Engineer: What surface of the target does this binder cover?

Analyst: The target is the signal recognition particle 19 kDa protein from Methanomicrobiaceae. The binder lies across an early strand, a patch rich in lysine and arginine, and a loop bearing histidine, proline and aromatic side chains. All structures and binding outcomes here are computed predictions, not measurements.

Engineer: The target sequence is MKKELVIYPCYFDQKLKRSEGRRVPKDLAVQSPDLNLIVSAVKKAGLNPVVEEKSHPAFWLEKKGRVRVKYLGPKEELLKKIAAGIGAK

The starting binder is MSKARMDRLYKKFLNMVKAGVKAGRDSEVVMDEIYESLTDPDEKMALLLLYNPIYDQAEEFERRMNQ

In silico complex, binder last:
């Protein structure tokens, strides 16, 4: 069964500490990631994103939503693919 | 909140997250559900403070399961 993952914009924010929600190394992170960039990168990876309005509970940031996606591989690999897709412009 | 209470909450939350991960669920989805189920503000704050340690351990647990 495919694993459903949630992806928050804070994962890719180069201005955040890991304790503030960043999940990729700073050199893979970007400035001011938004949900639309994540959606586009997920689609480019051949996946089917579902946008949800729910924000990350642990990070008291603006309501920015999340993307839910089915992915068979490790989440860390997907996050790197998304980061590359955002940064490739 | 005492160190002893924080340690008990850490173990409790981590075990709950590990159970969800073992069932094939995303650790952050499980942590979100735990957070929403809590009614005690002190426990909610504890989960937020313990978030990254729990996340890291849950991801390590998942990596070991997939070996």
């Amino acid at each position: 069964m495919k694993k459903e993952l949630v992806i928050y914009p804070c994962y890719f924010d180069q201005k955040l500490k890991r304790s503030e929600g960043r999940r990729v190394p700073k050199d893979l992170a970007v400035q001011s990631p938004d949900l639309n960039l994540i959606v586009s990168a997920v689609k480019k990876a051949g996946l089917n994103p579902v946008v949800e309005e729910k924000s990350h509970p642990a990070f008291w940031l603006e309501k920015k939503g999340r993307v839910r996606v089915k992915y068979l591989g490790p989440k860390e690999e997907l996050l790197k693919k998304i980061a590359a897709g955002i940064g490739a412009k | 909140m005492s160190k002893a209470r924080m340690d008990r909450l850490y173990k409790k939350f981590l075990n709950m997250v590990k159970a969800g991960v073992k069932a094939g669920r995303d650790s952050e989805v499980v942590m979100d559900e735990i957070y929403e189920s809590l009614t005690d503000p002190d426990e909610k704050m504890a989960l937020l403070l313990l978030y990254n340690p729990i996340y890291d351990q849950a991801e390590e647990f998942e990596r070991r399961m997939n070996q």

How do they meet?

Analyst: Mostly through the binder's second and third helices. Its E28, D32 and E36 face the target's R23 and K54, while its Y35, L48 and Y51 rest against the target loop containing H56, P57 and A58.

Engineer: What does the binder mutation L48S do?

Analyst: Predicted binding is essentially unchanged, so the starting design remains the incumbent. The leucine lies against target A58, whereas serine hydrogen-bonds to the backbone of P57. Binder Y51 also loses its hydrogen bond to H56, so gains and losses may cancel.

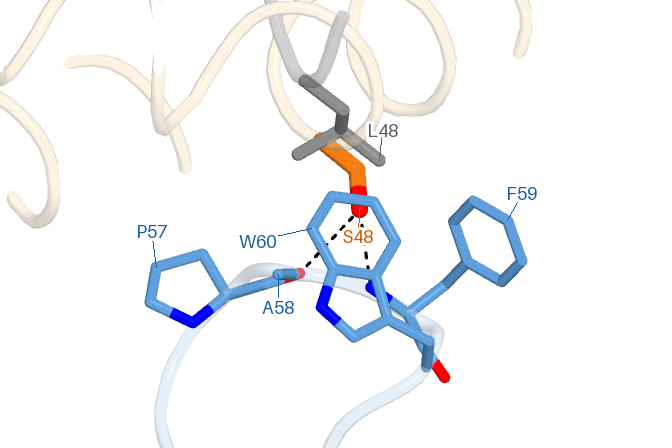
L48S beside target P57, A58, F59 and W60, with the old side chain gray, the new one orange and target residues blue. Each close-up shows one of several predicted models, with close polar atoms joined by dashes; the text counts only contacts that most of the models share.

Engineer: How about E28K with E62F?

Analyst: That mutant underperforms in silico and cannot be placed reliably on the target. In the incumbent, E28 hydrogen-bonds to target Y11 and H56 and pairs with R23, while E62, on helix 3, pairs with K3. Removing acids opposite basic residues plausibly hurts, though neither mutation is isolated.

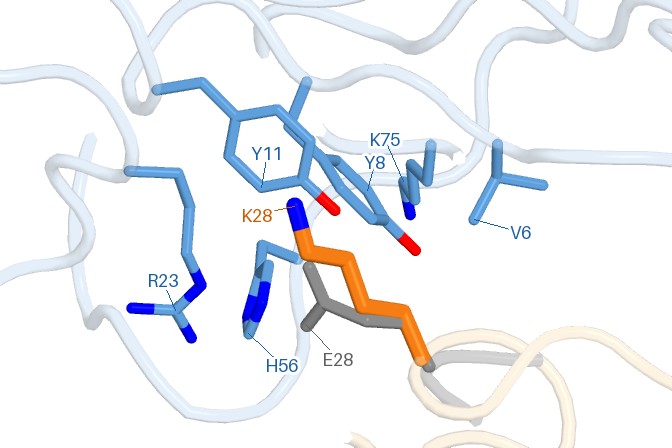
E28K laid onto the earlier pose, near target Y11, R23, H56 and K75.

Engineer: And R25W with E36F?

Analyst: Together they are predicted to diminish binding, leaving the binder's placement uncertain. Its loop residue R25 only grazes target K3, but E36 forms a salt bridge with K54 that phenylalanine cannot make. Either aromatic could be responsible.

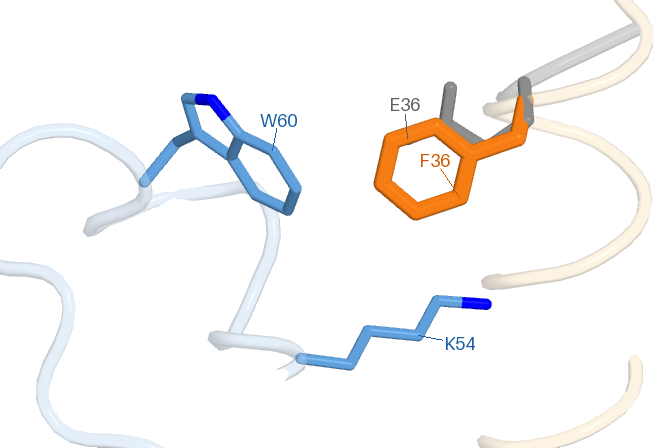
E36F with target K54 and W60.

Engineer: What happens with E28D and L48S together?

Analyst: This mutant is predicted to bind more tightly and becomes the incumbent. The shorter D28 keeps the hydrogen bond to target Y11, trades H56 and R23 for a salt bridge with K75, and nestles against V6 and Y8. S48 touches P57, and binder D56 switches from R18 to R23. Since L48S alone is neutral, E28D probably drives the gain, though the two may cooperate.

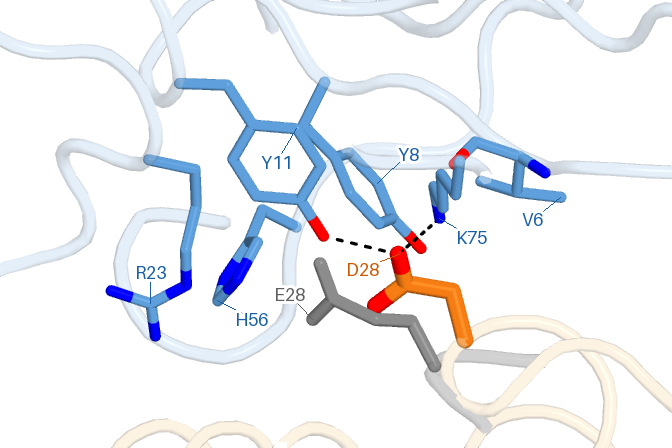
E28D among target V6, Y8, Y11, R23, H56 and K75.

Engineer: Where does D32R with Y55D land?

Analyst: It is far inferior by the score, with no dependable binding geometry. Binder D32 bridges target K54 and R66, so arginine would put a positive charge among positive charges. Y55, on helix 3, lies along target R23, and aspartate lacks its broad ring. Both could contribute.

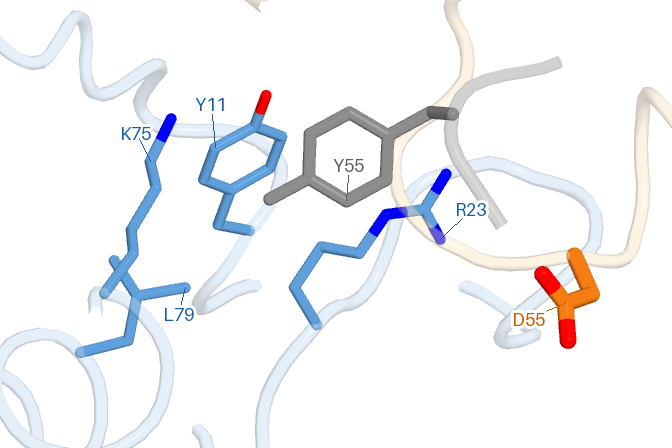
Y55D laid onto the earlier pose, near target Y11, R23, K75 and L79.

Engineer: What about Y35M?

Analyst: It outperforms the incumbent in silico and replaces it, joining D28 and S48. By this stage Y35, on helix 2, has no consistent target contact, while methionine reaches P57. A flexible, nonpolar chain may fit the proline ring more easily.

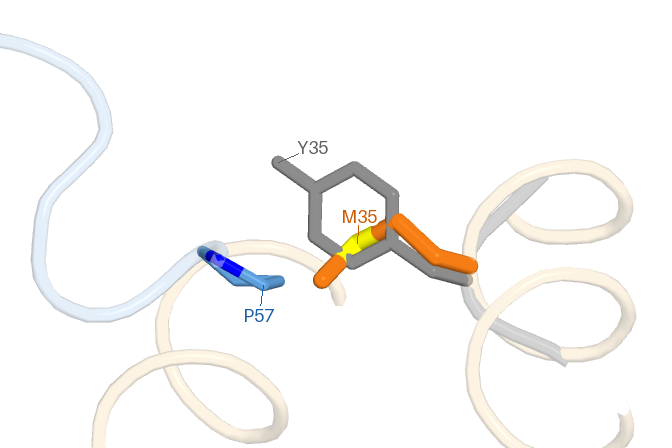
Y35M beside target P57.

Engineer: How does D28K fare?

Analyst: It is predicted to bind much more weakly, and no trustworthy arrangement emerges. Aspartate here pairs with target K75 and hydrogen-bonds to Y11. Lysine reverses the charge, presumably turning attraction into repulsion.

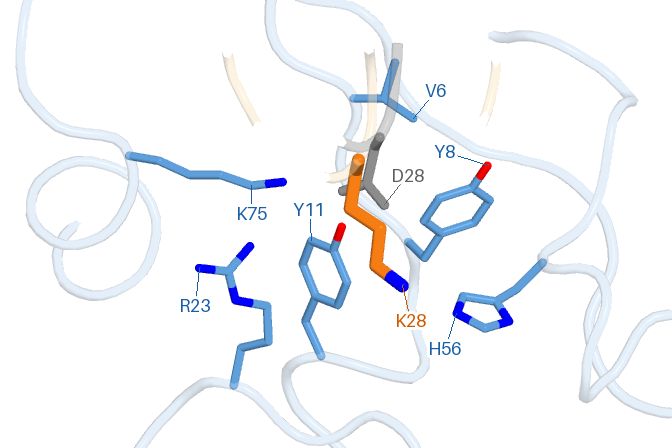
D28K among target V6, Y8, Y11, R23, H56 and K75.

Engineer: And D28E?

Analyst: Returning to glutamate underperforms heavily in silico, and the docking becomes uncertain. The charge is the same, so the extra methylene may misplace the carboxylate between target Y11 and K75. The starting design does accommodate glutamate, so the size of this penalty may depend on the other mutations.

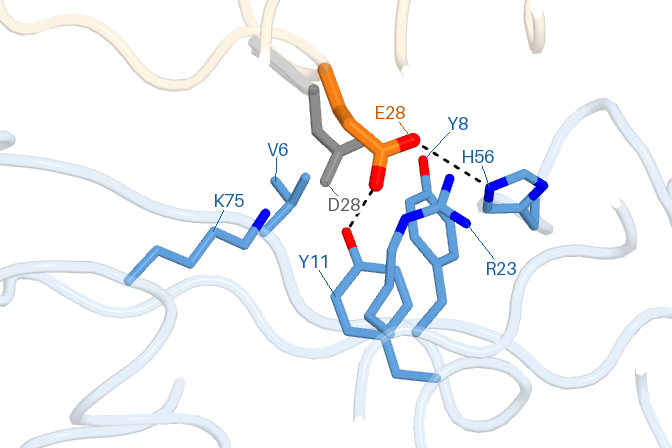
D28E with target V6, Y8, Y11, R23, H56 and K75.

Engineer: What does D32A do?

Analyst: It is predicted to diminish binding sharply. Alanine gives up the salt bridges to target K54 and R66 and merely brushes R66, while binder D56 loses its pairing with R23. The carboxylate seems to help hold the wider interface in place.

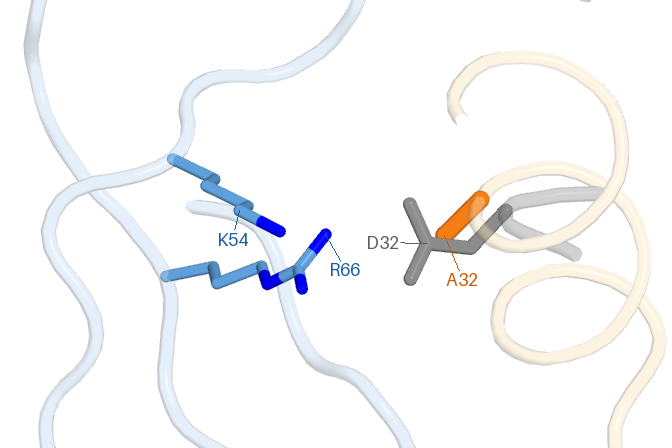
D32A beside target K54 and R66.

Engineer: What is the result for D28N?

Analyst: By the score it is greatly inferior, with no settled position on the target. Asparagine is about the size of aspartate and can hydrogen-bond, but cannot form the salt bridge with target K75. Alongside D28E, this suggests that the site needs both negative charge and short reach.

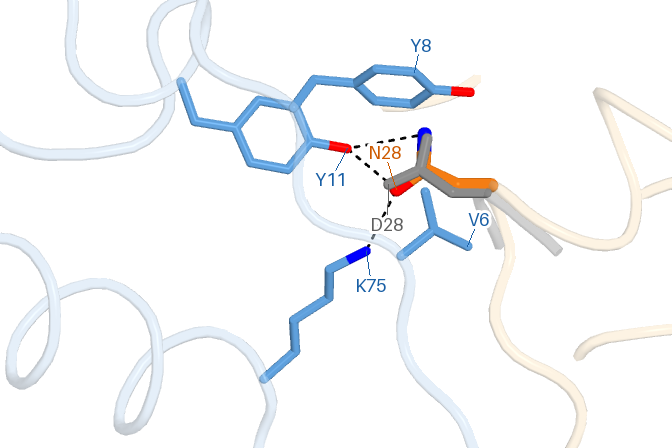
D28N near target V6, Y8, Y11 and K75.

Engineer: How do S48L and Y55L fare together?

Analyst: The mutant is predicted to bind far more weakly, and its placement is unreliable. In the incumbent, S48 touches target P57 and Y55 lies against Y11 and R23. Leucine and serine are roughly equivalent at 48 in the starting design, so suspicion falls on losing the ring at 55, without proof.

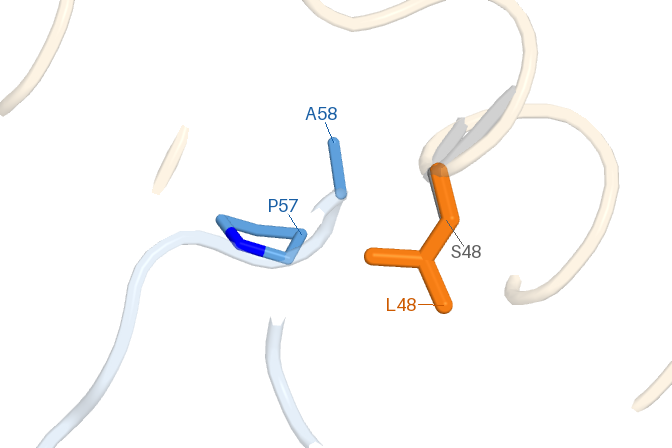
S48L laid onto the earlier pose, beside target P57 and A58.

Engineer: And V29F with N52L?

Analyst: They underperform by a wide margin in silico. On helix 2, F29 presses against target E4, V6 and R68, where valine only skims E4 and V6. On helix 3, L52 contacts E20, H56 and A58 but forfeits asparagine's hydrogen bonds to R23 and the backbone of S19 and E20. Binder S48 also leaves P57. Added nonpolar contact apparently fails to repay these losses, though the blame cannot be divided.

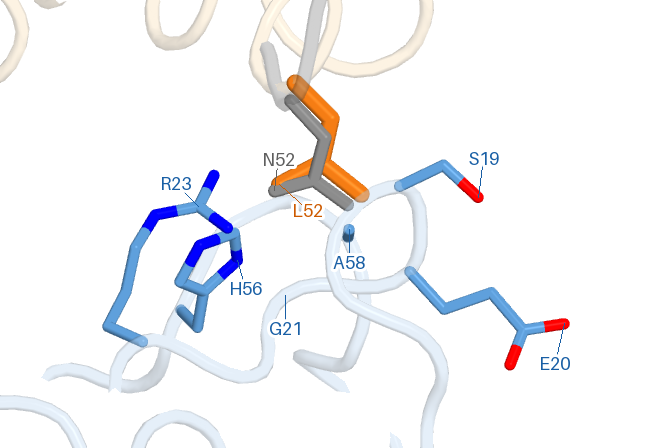
N52L among target S19, E20, G21, R23, H56 and A58.

Engineer: What about D32E?

Analyst: It is predicted to diminish binding greatly. Glutamate still pairs with target K54 and R66, so its own contacts do not explain that. Elsewhere, binder M35 and S48 leave P57 and D26 loses its packing against K75, although N52 gains contact with S19. Perhaps the longer chain keeps its partners by displacing the binder.

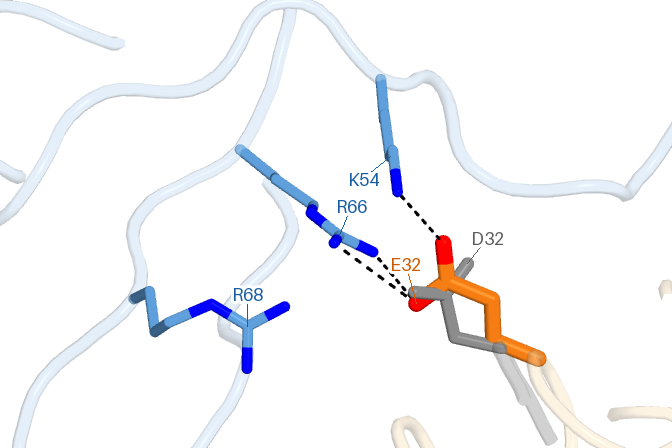
D32E with target K54, R66 and R68.

Engineer: How does D32W with E36H turn out?

Analyst: That pair is much inferior by the score. Tryptophan rests against target K54 and P57 and hydrogen-bonds to the S55 backbone, while H36 finds no lasting partner. The salt bridges from these positions vanish, and binder S48 again leaves P57. Losing the acids is a likely cause, with each mutation's share unknown.

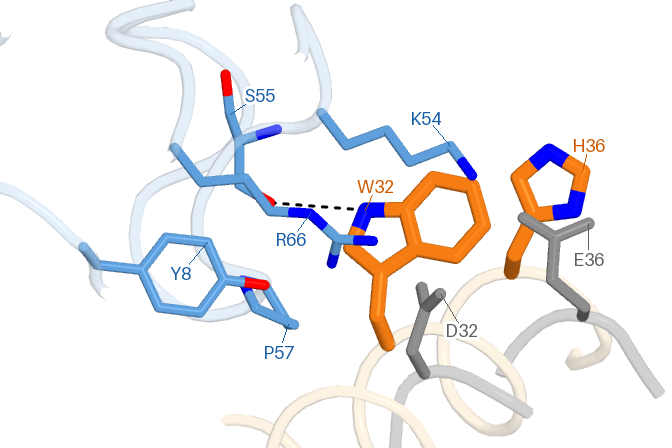
D32W and E36H near target Y8, K54, S55, P57 and R66.

Engineer: And D28K combined with Y51N?

Analyst: Far weaker binding is predicted, with no credible docked arrangement. The mutant removes the acid facing target K75 and the helix 3 ring lying against H56 and P57. D28K alone already costs heavily, so this says little about Y51N.

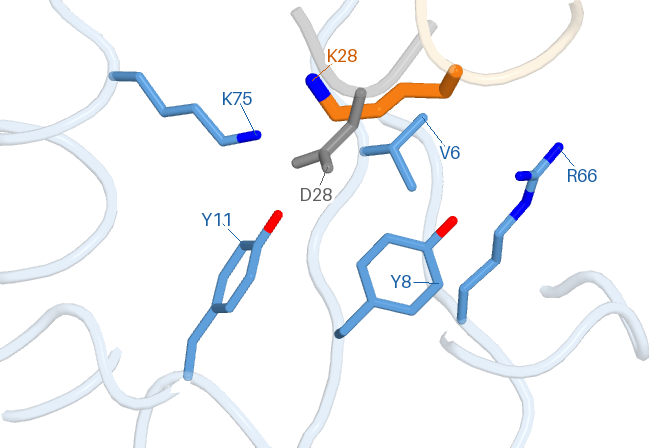
D28K with target V6, Y8, Y11, R66 and K75.

Engineer: What does Y51R do?

Analyst: It is predicted to boost binding greatly and becomes the incumbent. Arginine keeps tyrosine's contact with target H56 and P57 and adds a hydrogen bond to H56, despite sitting near the like charge of R23. Binder D28 gains a salt bridge with R23 while leaving V6 and Y8. D32 shifts its packing from K54 to P57 and hydrogen-bonds to Y8. The gain may come from this rearranged network, with nearby acids offsetting the repulsion.

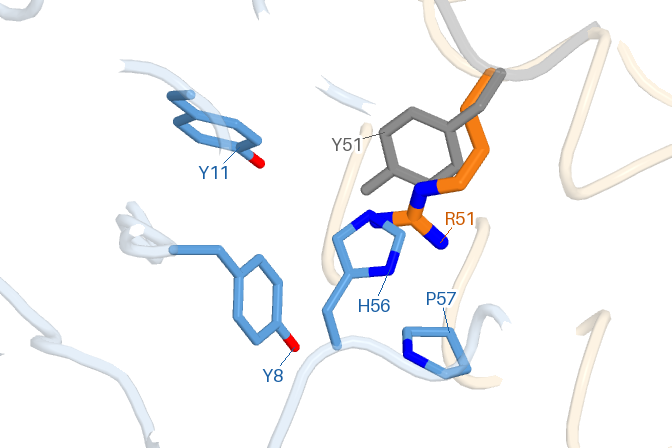
Y51R with target Y8, Y11, H56 and P57, the old binder laid onto the new pose.

Engineer: What about M45A?

Analyst: It underperforms in silico, so methionine stays. M45, on helix 3, rests against target F59, which alanine does not reach. Binder S48 and L49 also lose W60, and M35 loses P57, suggesting that M45 steadies this whole nonpolar patch.

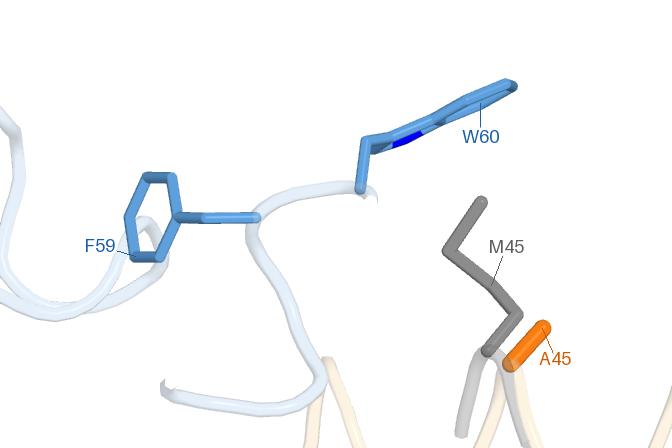
M45A beside target F59 and W60.

Engineer: Which design is best overall?

Analyst: The one carrying E28D, Y35M, L48S and Y51R. It is predicted to bind much more tightly than the start, with a confidently modelled interface.

Its sequence is MSKARMDRLYKKFLNMVKAGVKAGRDSDVVMDEIMESLTDPDEKMALSLLRNPIYDQAEEFERRMNQ

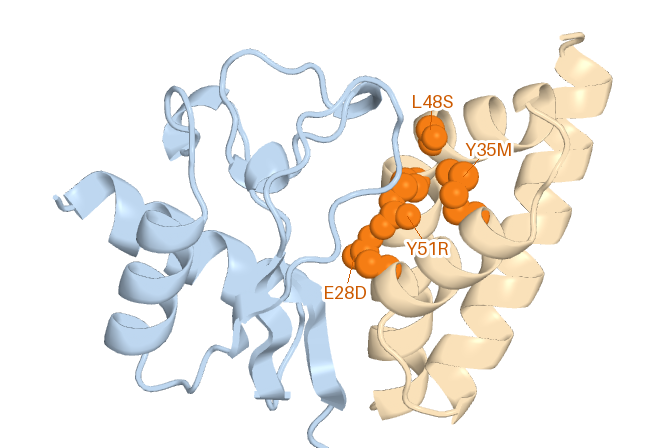
The final complex, with the target pale blue, the binder pale orange and side chains that differ from the start as orange spheres.

Engineer: So what does this target want from a binder?

Analyst: The predictions favor short acids on helix 2: D28 facing target Y11, R23 and K75, and D32 facing Y8 and R66. At the target's P57 to W60 loop, they favor flexible nonpolar chains, M35 against P57 and M45 against F59, with L49 and a small S48 beside W60. At 51 they favor arginine, which can both lie against H56 and hydrogen-bond to it.

The binder's D26, E36, D56 and E62 add salt bridges to target K75, K54, R18 and K3, while N52 and Y55 engage R23. These look worth keeping, although none is tested alone. The predictions argue against neutralizing, reversing or lengthening the acid at 28, removing or lengthening the one at 32, and trimming M45. Less directly, they also disfavor trading polar partners for hydrophobic bulk.